The starting design is a 116-residue nanobody that sits across a helical face of its target, a response regulatory domain-containing protein, and reaches the loops beside it.

Target sequence: MSDHILVVDDEAPTRELLSIYFKRRGCTVSTASTGADALRLVNELPIHLVILDINLGEKASGLDLLEPIKKSRPNVPIILFSGIGLDEKTLQEARQKGAVGYLNKTQPLDQMWAEVQRALHV

Starting nanobody: QVQLQESGGGLVQAGGSLRLSCVASGRSSSMIQTVWFRQAPGKERKFVAAIYGDTGIYAESVKGRFTISRDNAKNTVHLQMNSLKPEDTAVYYCHSDLRYETGSYWGKGTQVTVSS

Nothing here is measured: the structures and the effects on binding are all computational predictions. Residues are numbered sequentially along each chain, not by an antibody scheme.

The binder's Val35, Phe37, His95 and Trp106 gather around target Pro13, while framework Phe47 lies against target Glu16 and Ile20. In CDR2, Tyr52, Thr55 and Ile57 together cover a hydrophobic patch formed by target Leu17, Ile20, Tyr21 and Leu109. Polar links include a hydrogen bond from binder Gln33 to target Thr14 and a salt bridge from binder Glu60 to target Arg24. Every replacement is in the binder, and each mutant is built on and compared with the running best.

The first mutant, Ser104Asp, changes a CDR3 serine that hydrogen-bonds to target Glu11. The replacement is predicted to reduce affinity, so serine stays. The aspartate cannot be placed reliably, but it would plausibly exchange a hydrogen bond for repulsion between two carboxylates.

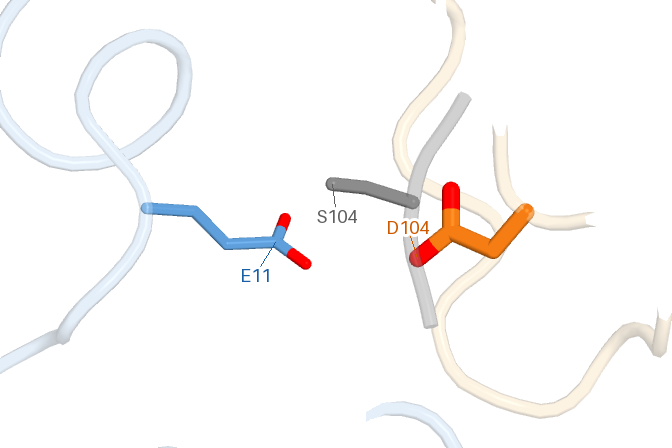
Ser104Asp beside target Glu11, with the old side chain gray, the new one orange and target residues blue. These views use one predicted model apiece and draw its polar contacts as dashes; the discussion ignores those that don't recur across predictions.

Asp97Arg reverses the charge of a CDR3 residue that only grazes target Thr14 and Lys105. For this mutant, the predicted strength of binding grows, and it becomes the running best. Arg97 forms a salt bridge with target Glu11 and lies against Lys105, while binder Gln33 gains contact with target Leu17. Pairing with the glutamate probably outweighs the cost of approaching a positive lysine.

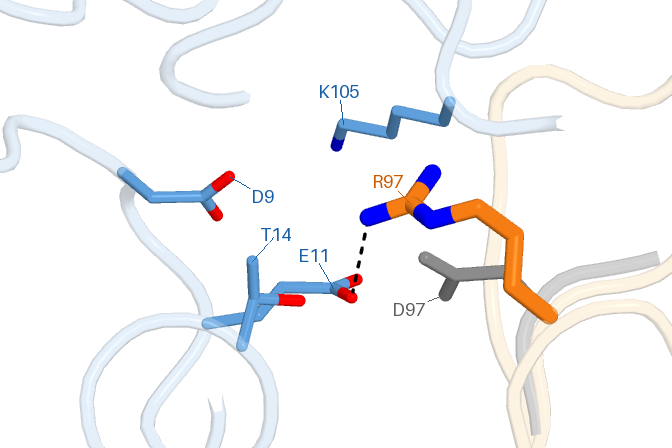
Asp97Arg with target Asp9, Glu11, Thr14 and Lys105.

Gly53Tyr + Ile57Leu alters two CDR2 positions: the glycine has no steady contact, and the isoleucine touches target Leu17, Ile20, Tyr21 and Leu109. Calculations indicate that the pair favors complex formation, and both are carried forward. Tyr53 hydrogen-bonds to the backbone of target Thr106 and rests on Gln107 and Pro108. Leu57 meets target Ile20, Tyr21 and Arg24, while binder Tyr58 loses its backbone hydrogen bond to that arginine. The added loop coverage may explain the gain, though neither replacement is isolated here.

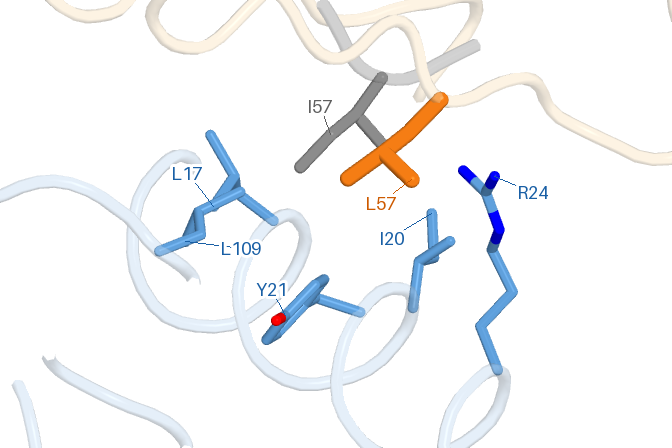
Ile57Leu among target Leu17, Ile20, Tyr21, Arg24 and Leu109.

Ile32Arg replaces a CDR1 residue resting on target Thr106. With arginine in place, modelled binding falls, and isoleucine is retained. Arg32 still touches that threonine, but binder Arg97 stops packing against target Lys105 and Thr106. Another positive charge in this neighborhood may push Arg97 aside.

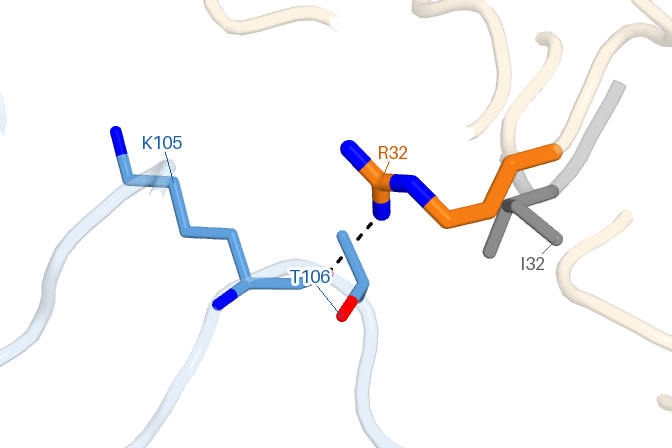
Ile32Arg near target Lys105 and Thr106.

Tyr53Leu + Glu101Asn exchanges the tyrosine lying along target Thr106 to Pro108 and a CDR3 glutamate that brushes target Gly83. This pair improves predicted affinity and joins the running best. Leu53 keeps contact with target Gln107 and Pro108 without the hydrogen bond, and Asn101 has no steady partner. Binder Gln33 gains a hydrogen bond to target Thr14, while binder Arg97 leaves target Thr106. These contacts do not clearly explain the gain or show which replacement supplies it.

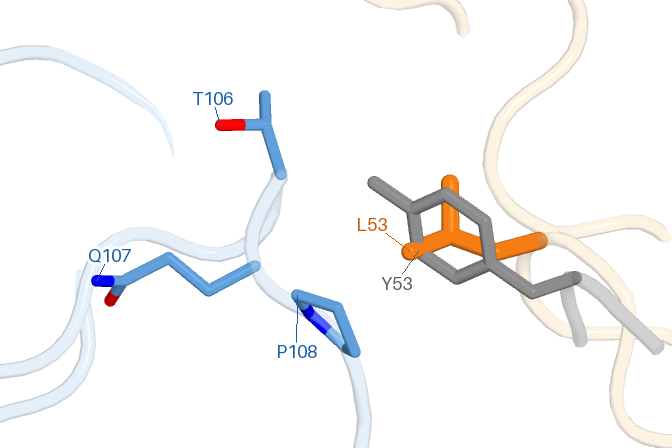
Tyr53Leu beside target Thr106, Gln107 and Pro108.

Leu53Phe + Gly56Asp changes the leucine on target Gln107 and Pro108, along with a glycine just within reach of target Arg24. The replacements reduce computed affinity and are dropped. Phe53 adds contact with target Thr106, but Asp56 forms no salt bridge with the arginine, and binder Gln33 loses its bond to target Thr14. An unpaired charge or the loss of glycine's flexibility could be responsible, though the phenylalanine may also contribute.

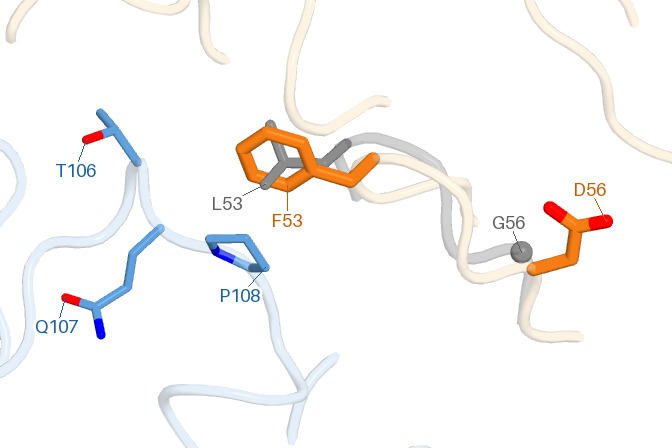
Leu53Phe + Gly56Asp with target Thr106, Gln107 and Pro108.

Gly56Glu + Leu57Trp alters the same glycine and the leucine that now touches target Leu17, Ile20, Tyr21 and Arg24. Predicted binding strength shrinks sharply, and the running best stands. Neither new side chain has a dependable modelled position. Tryptophan may be too bulky against the helix, or the CDR2 turn may need its glycine.

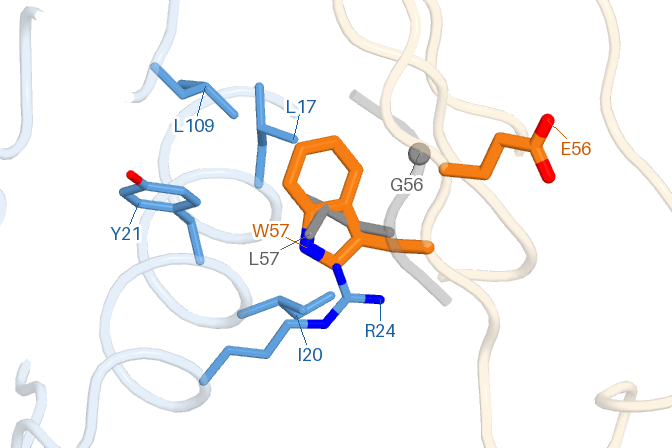
Gly56Glu + Leu57Trp with target Leu17, Ile20, Tyr21, Arg24 and Leu109.

Tyr52Asn replaces a ring that contacts target Leu17, Gln107, Pro108 and Leu109 and hydrogen-bonds to the backbone at Lys105 and Gln107. The calculations indicate that it favors complex formation, so it is carried forward. Asn52 touches only target Leu109. Binder Gln33 switches its hydrogen bond from target Thr14 to the Lys105 backbone, and binder Arg97 regains target Thr106. The direct contacts do not explain the gain, but a smaller residue may let its neighbors settle against the loop.

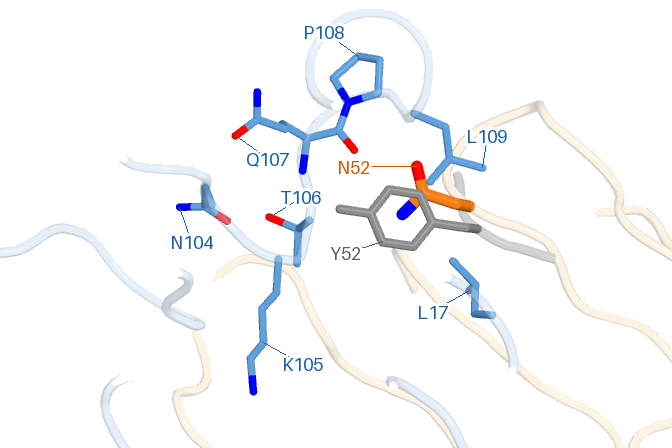
Tyr52Asn with target Leu17 and the stretch from Asn104 to Leu109.

Asn52Glu + Arg99Glu changes the asparagine on target Leu109 and a CDR3 arginine that skims target Thr106. With both glutamates in place, expected binding falls steeply, and neither is kept. Glu52 touches target Pro108 and Leu109 and bonds to the latter's backbone, while Glu99 finds no steady contact. Binder Gln33 loses its hydrogen bond, and binder Phe47 and Ala50 leave target Glu16 and Leu17, respectively. Partly burying a charge beside hydrophobic residues may be costly, as may adding negative charge near the target's glutamates.

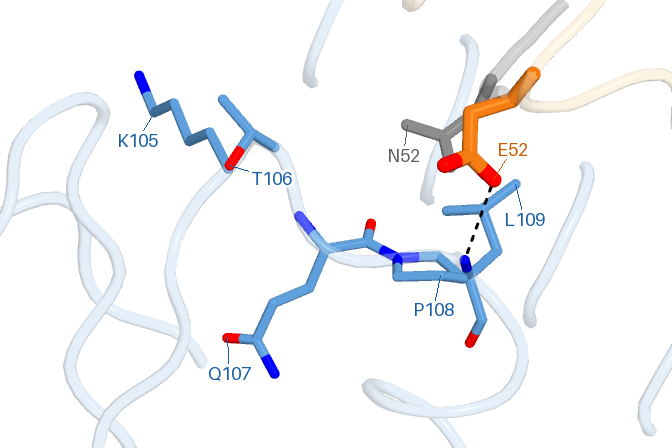
Asn52Glu alongside target Lys105 through Leu109.

Leu98Asn replaces a CDR3 leucine in marginal contact with target Thr106. It weakens predicted affinity, so leucine remains. Asn98 is just as peripheral. Binder Asn52 and Arg97 gain hydrogen bonds and binder Asn101 reaches target Gly83, while binder Thr102 loses target Ile84. The contacts offer no clear explanation; perhaps the leucine supports the shape of CDR3.

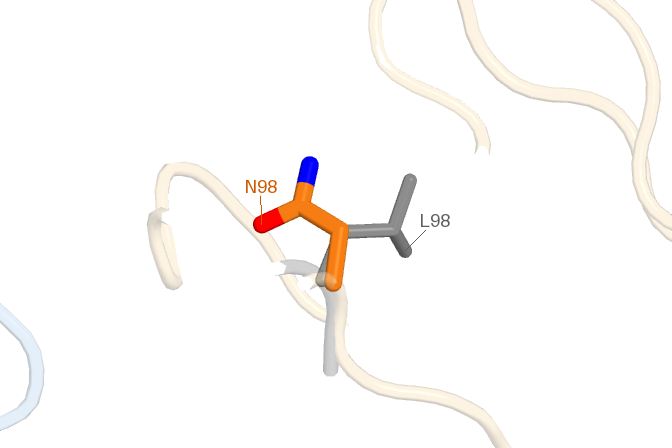
Leu98Asn, with no target residue close enough to be drawn.

Val35Thr + Ala50Lys changes two small nonpolar residues that touch target Pro13 and Leu17, respectively. The replacements greatly reduce predicted affinity and are discarded. Neither new residue can be positioned with confidence. A long, charged lysine probably suits the space beside the target's leucine poorly, and threonine may also spoil the nonpolar surface around the proline.

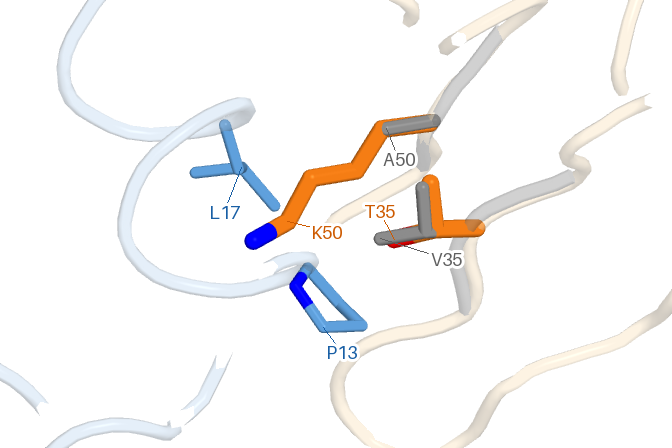
Val35Thr + Ala50Lys laid onto the earlier design's pose, with target Pro13 and Leu17.

Ile32Leu + Ala50Leu alters the isoleucine on target Thr106 and the alanine on target Leu17. For this mutant, computed binding strength shrinks markedly, leaving the running best unchanged. Both leucines keep those partners, and binder Asn52 and Arg97 gain hydrogen bonds, but binder Leu57 loses target Leu17. Crowding at position 50 would fit both this result and the lysine mutant, although neither tests that position alone.

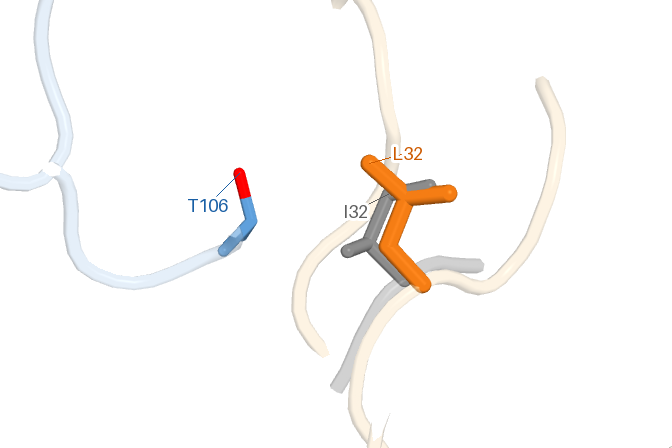
Ile32Leu beside target Thr106.

Leu53Tyr returns tyrosine to a position where leucine now touches only target Pro108. Calculations indicate that the replacement favors complex formation, making this the running best. Tyr53 again bonds to the backbone of target Thr106 and covers Gln107 and Pro108. Binder Asn52 gains target Pro108 and a bond to the Leu109 backbone, and binder Leu57 picks up target Ile20, although binder Gln33 loses its backbone bond and Ala50 its contact. With Asn52 alongside, a ring bearing a hydroxyl seems to suit this loop better than leucine does.

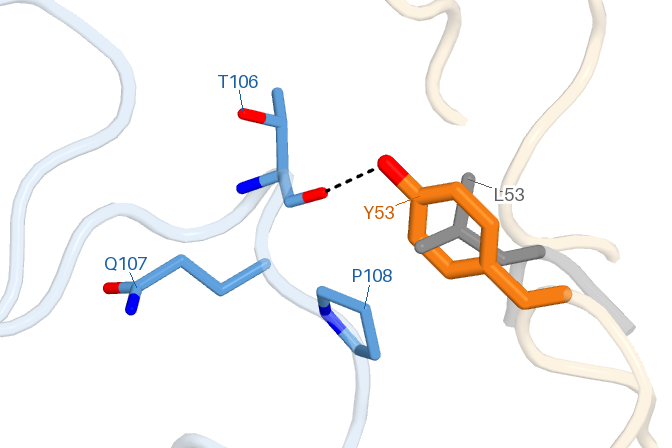
Leu53Tyr with target Thr106, Gln107 and Pro108.

Tyr53Ala puts a methyl group in place of that side chain along target Thr106 to Pro108. With alanine there, predicted binding falls, and tyrosine stays. Ala53 reaches only target Pro108. A new bond from binder Asn52 to the backbone of target Gln107 apparently cannot make up for the missing ring and hydroxyl.

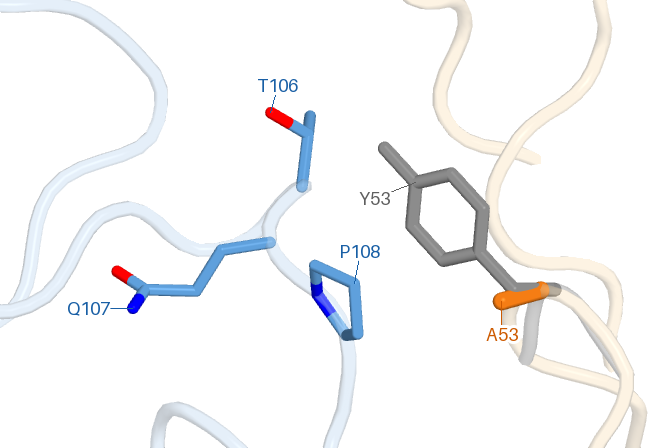
Tyr53Ala with target Thr106, Gln107 and Pro108.

Val35Ala + Asn52Tyr changes the valine on target Pro13 and the asparagine on target Pro108 and Leu109. The pair severely weakens modelled affinity and is not kept. Ala35 has no steady contact, whereas Tyr52 spreads over target Leu17, Gln107, Pro108, Leu109 and Met112 and bonds to the loop backbone. Binder Phe37 gains target Ala12, and binder Leu57 loses target Tyr21. Looser packing around the target's Pro13 may compound the return of a tyrosine that has already fared worse than asparagine.

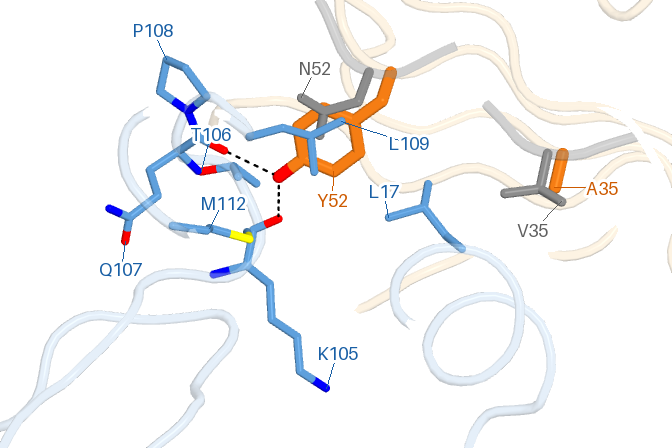
Val35Ala + Asn52Tyr with target Leu17, Lys105 through Leu109, and Met112.

Ile32Val shortens the side chain resting on target Thr106. The replacement is predicted to be about neutral for affinity, and the running best keeps isoleucine. Val32 holds the same contact, while binder Arg97 leaves that threonine and binder Asn52 bonds to the backbone of target Gln107. Isoleucine's extra carbon appears to matter little.

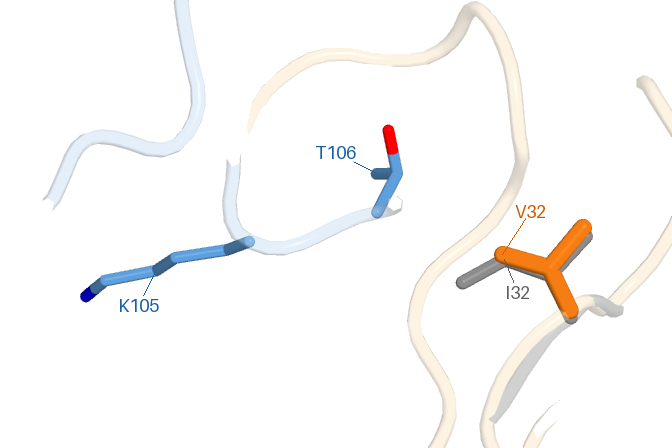
Ile32Val near target Lys105 and Thr106.

Val35Phe enlarges the residue against target Pro13. For this mutant, predicted binding strength shrinks, so valine stays. Phe35 reaches both Pro13 and Leu17 on the target, and binder Gln33, Asn52 and Arg97 gain hydrogen bonds, but binder Phe37 loses target Glu16. Despite the added contacts, the ring may disturb how the helix seats on the framework.

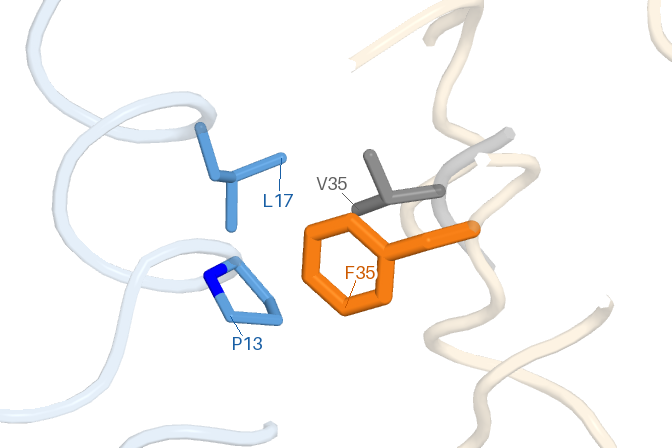
Val35Phe with target Pro13 and Leu17.

The best design overall carries Tyr52Asn + Gly53Tyr + Ile57Leu + Asp97Arg + Glu101Asn. It is predicted to bind far better than the starting nanobody, and its interface is modelled with confidence.

Final sequence: QVQLQESGGGLVQAGGSLRLSCVASGRSSSMIQTVWFRQAPGKERKFVAAINYDTGLYAESVKGRFTISRDNAKNTVHLQMNSLKPEDTAVYYCHSRLRYNTGSYWGKGTQVTVSS

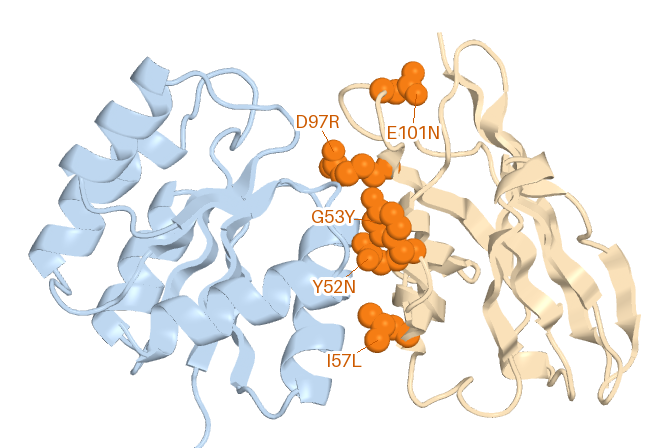
The whole final complex, with the target pale blue, the binder pale orange and side chains that differ from the start as orange spheres.

Against this target, the predictions favor a close-fitting surface around its Pro13, built from binder Val35, Phe37, His95 and Trp106. Binder Phe47 and Leu57 continue that surface along the helix, the leucine covering target Leu17, Ile20, Tyr21 and Arg24. At target Glu11 they favor a positive partner and a neutral hydrogen-bond donor, supplied by binder Arg97 and Ser104. Along target Thr106 to Leu109 they favor a compact, neutral Asn52 beside an aromatic Tyr53, both bonding to the target's backbone, with isoleucine or valine at binder position 32.

On the binder, the predictions argue against aspartate at 104, arginine at 32, phenylalanine at 35, alanine at 53 and asparagine at 98. They also suggest keeping Ala50 and Gly56 small, avoiding acid at 52, and not making Val35 smaller or polar, though that evidence comes only from paired replacements. Overall, they favor side chains matched to the local space and charge over those that simply make more contacts.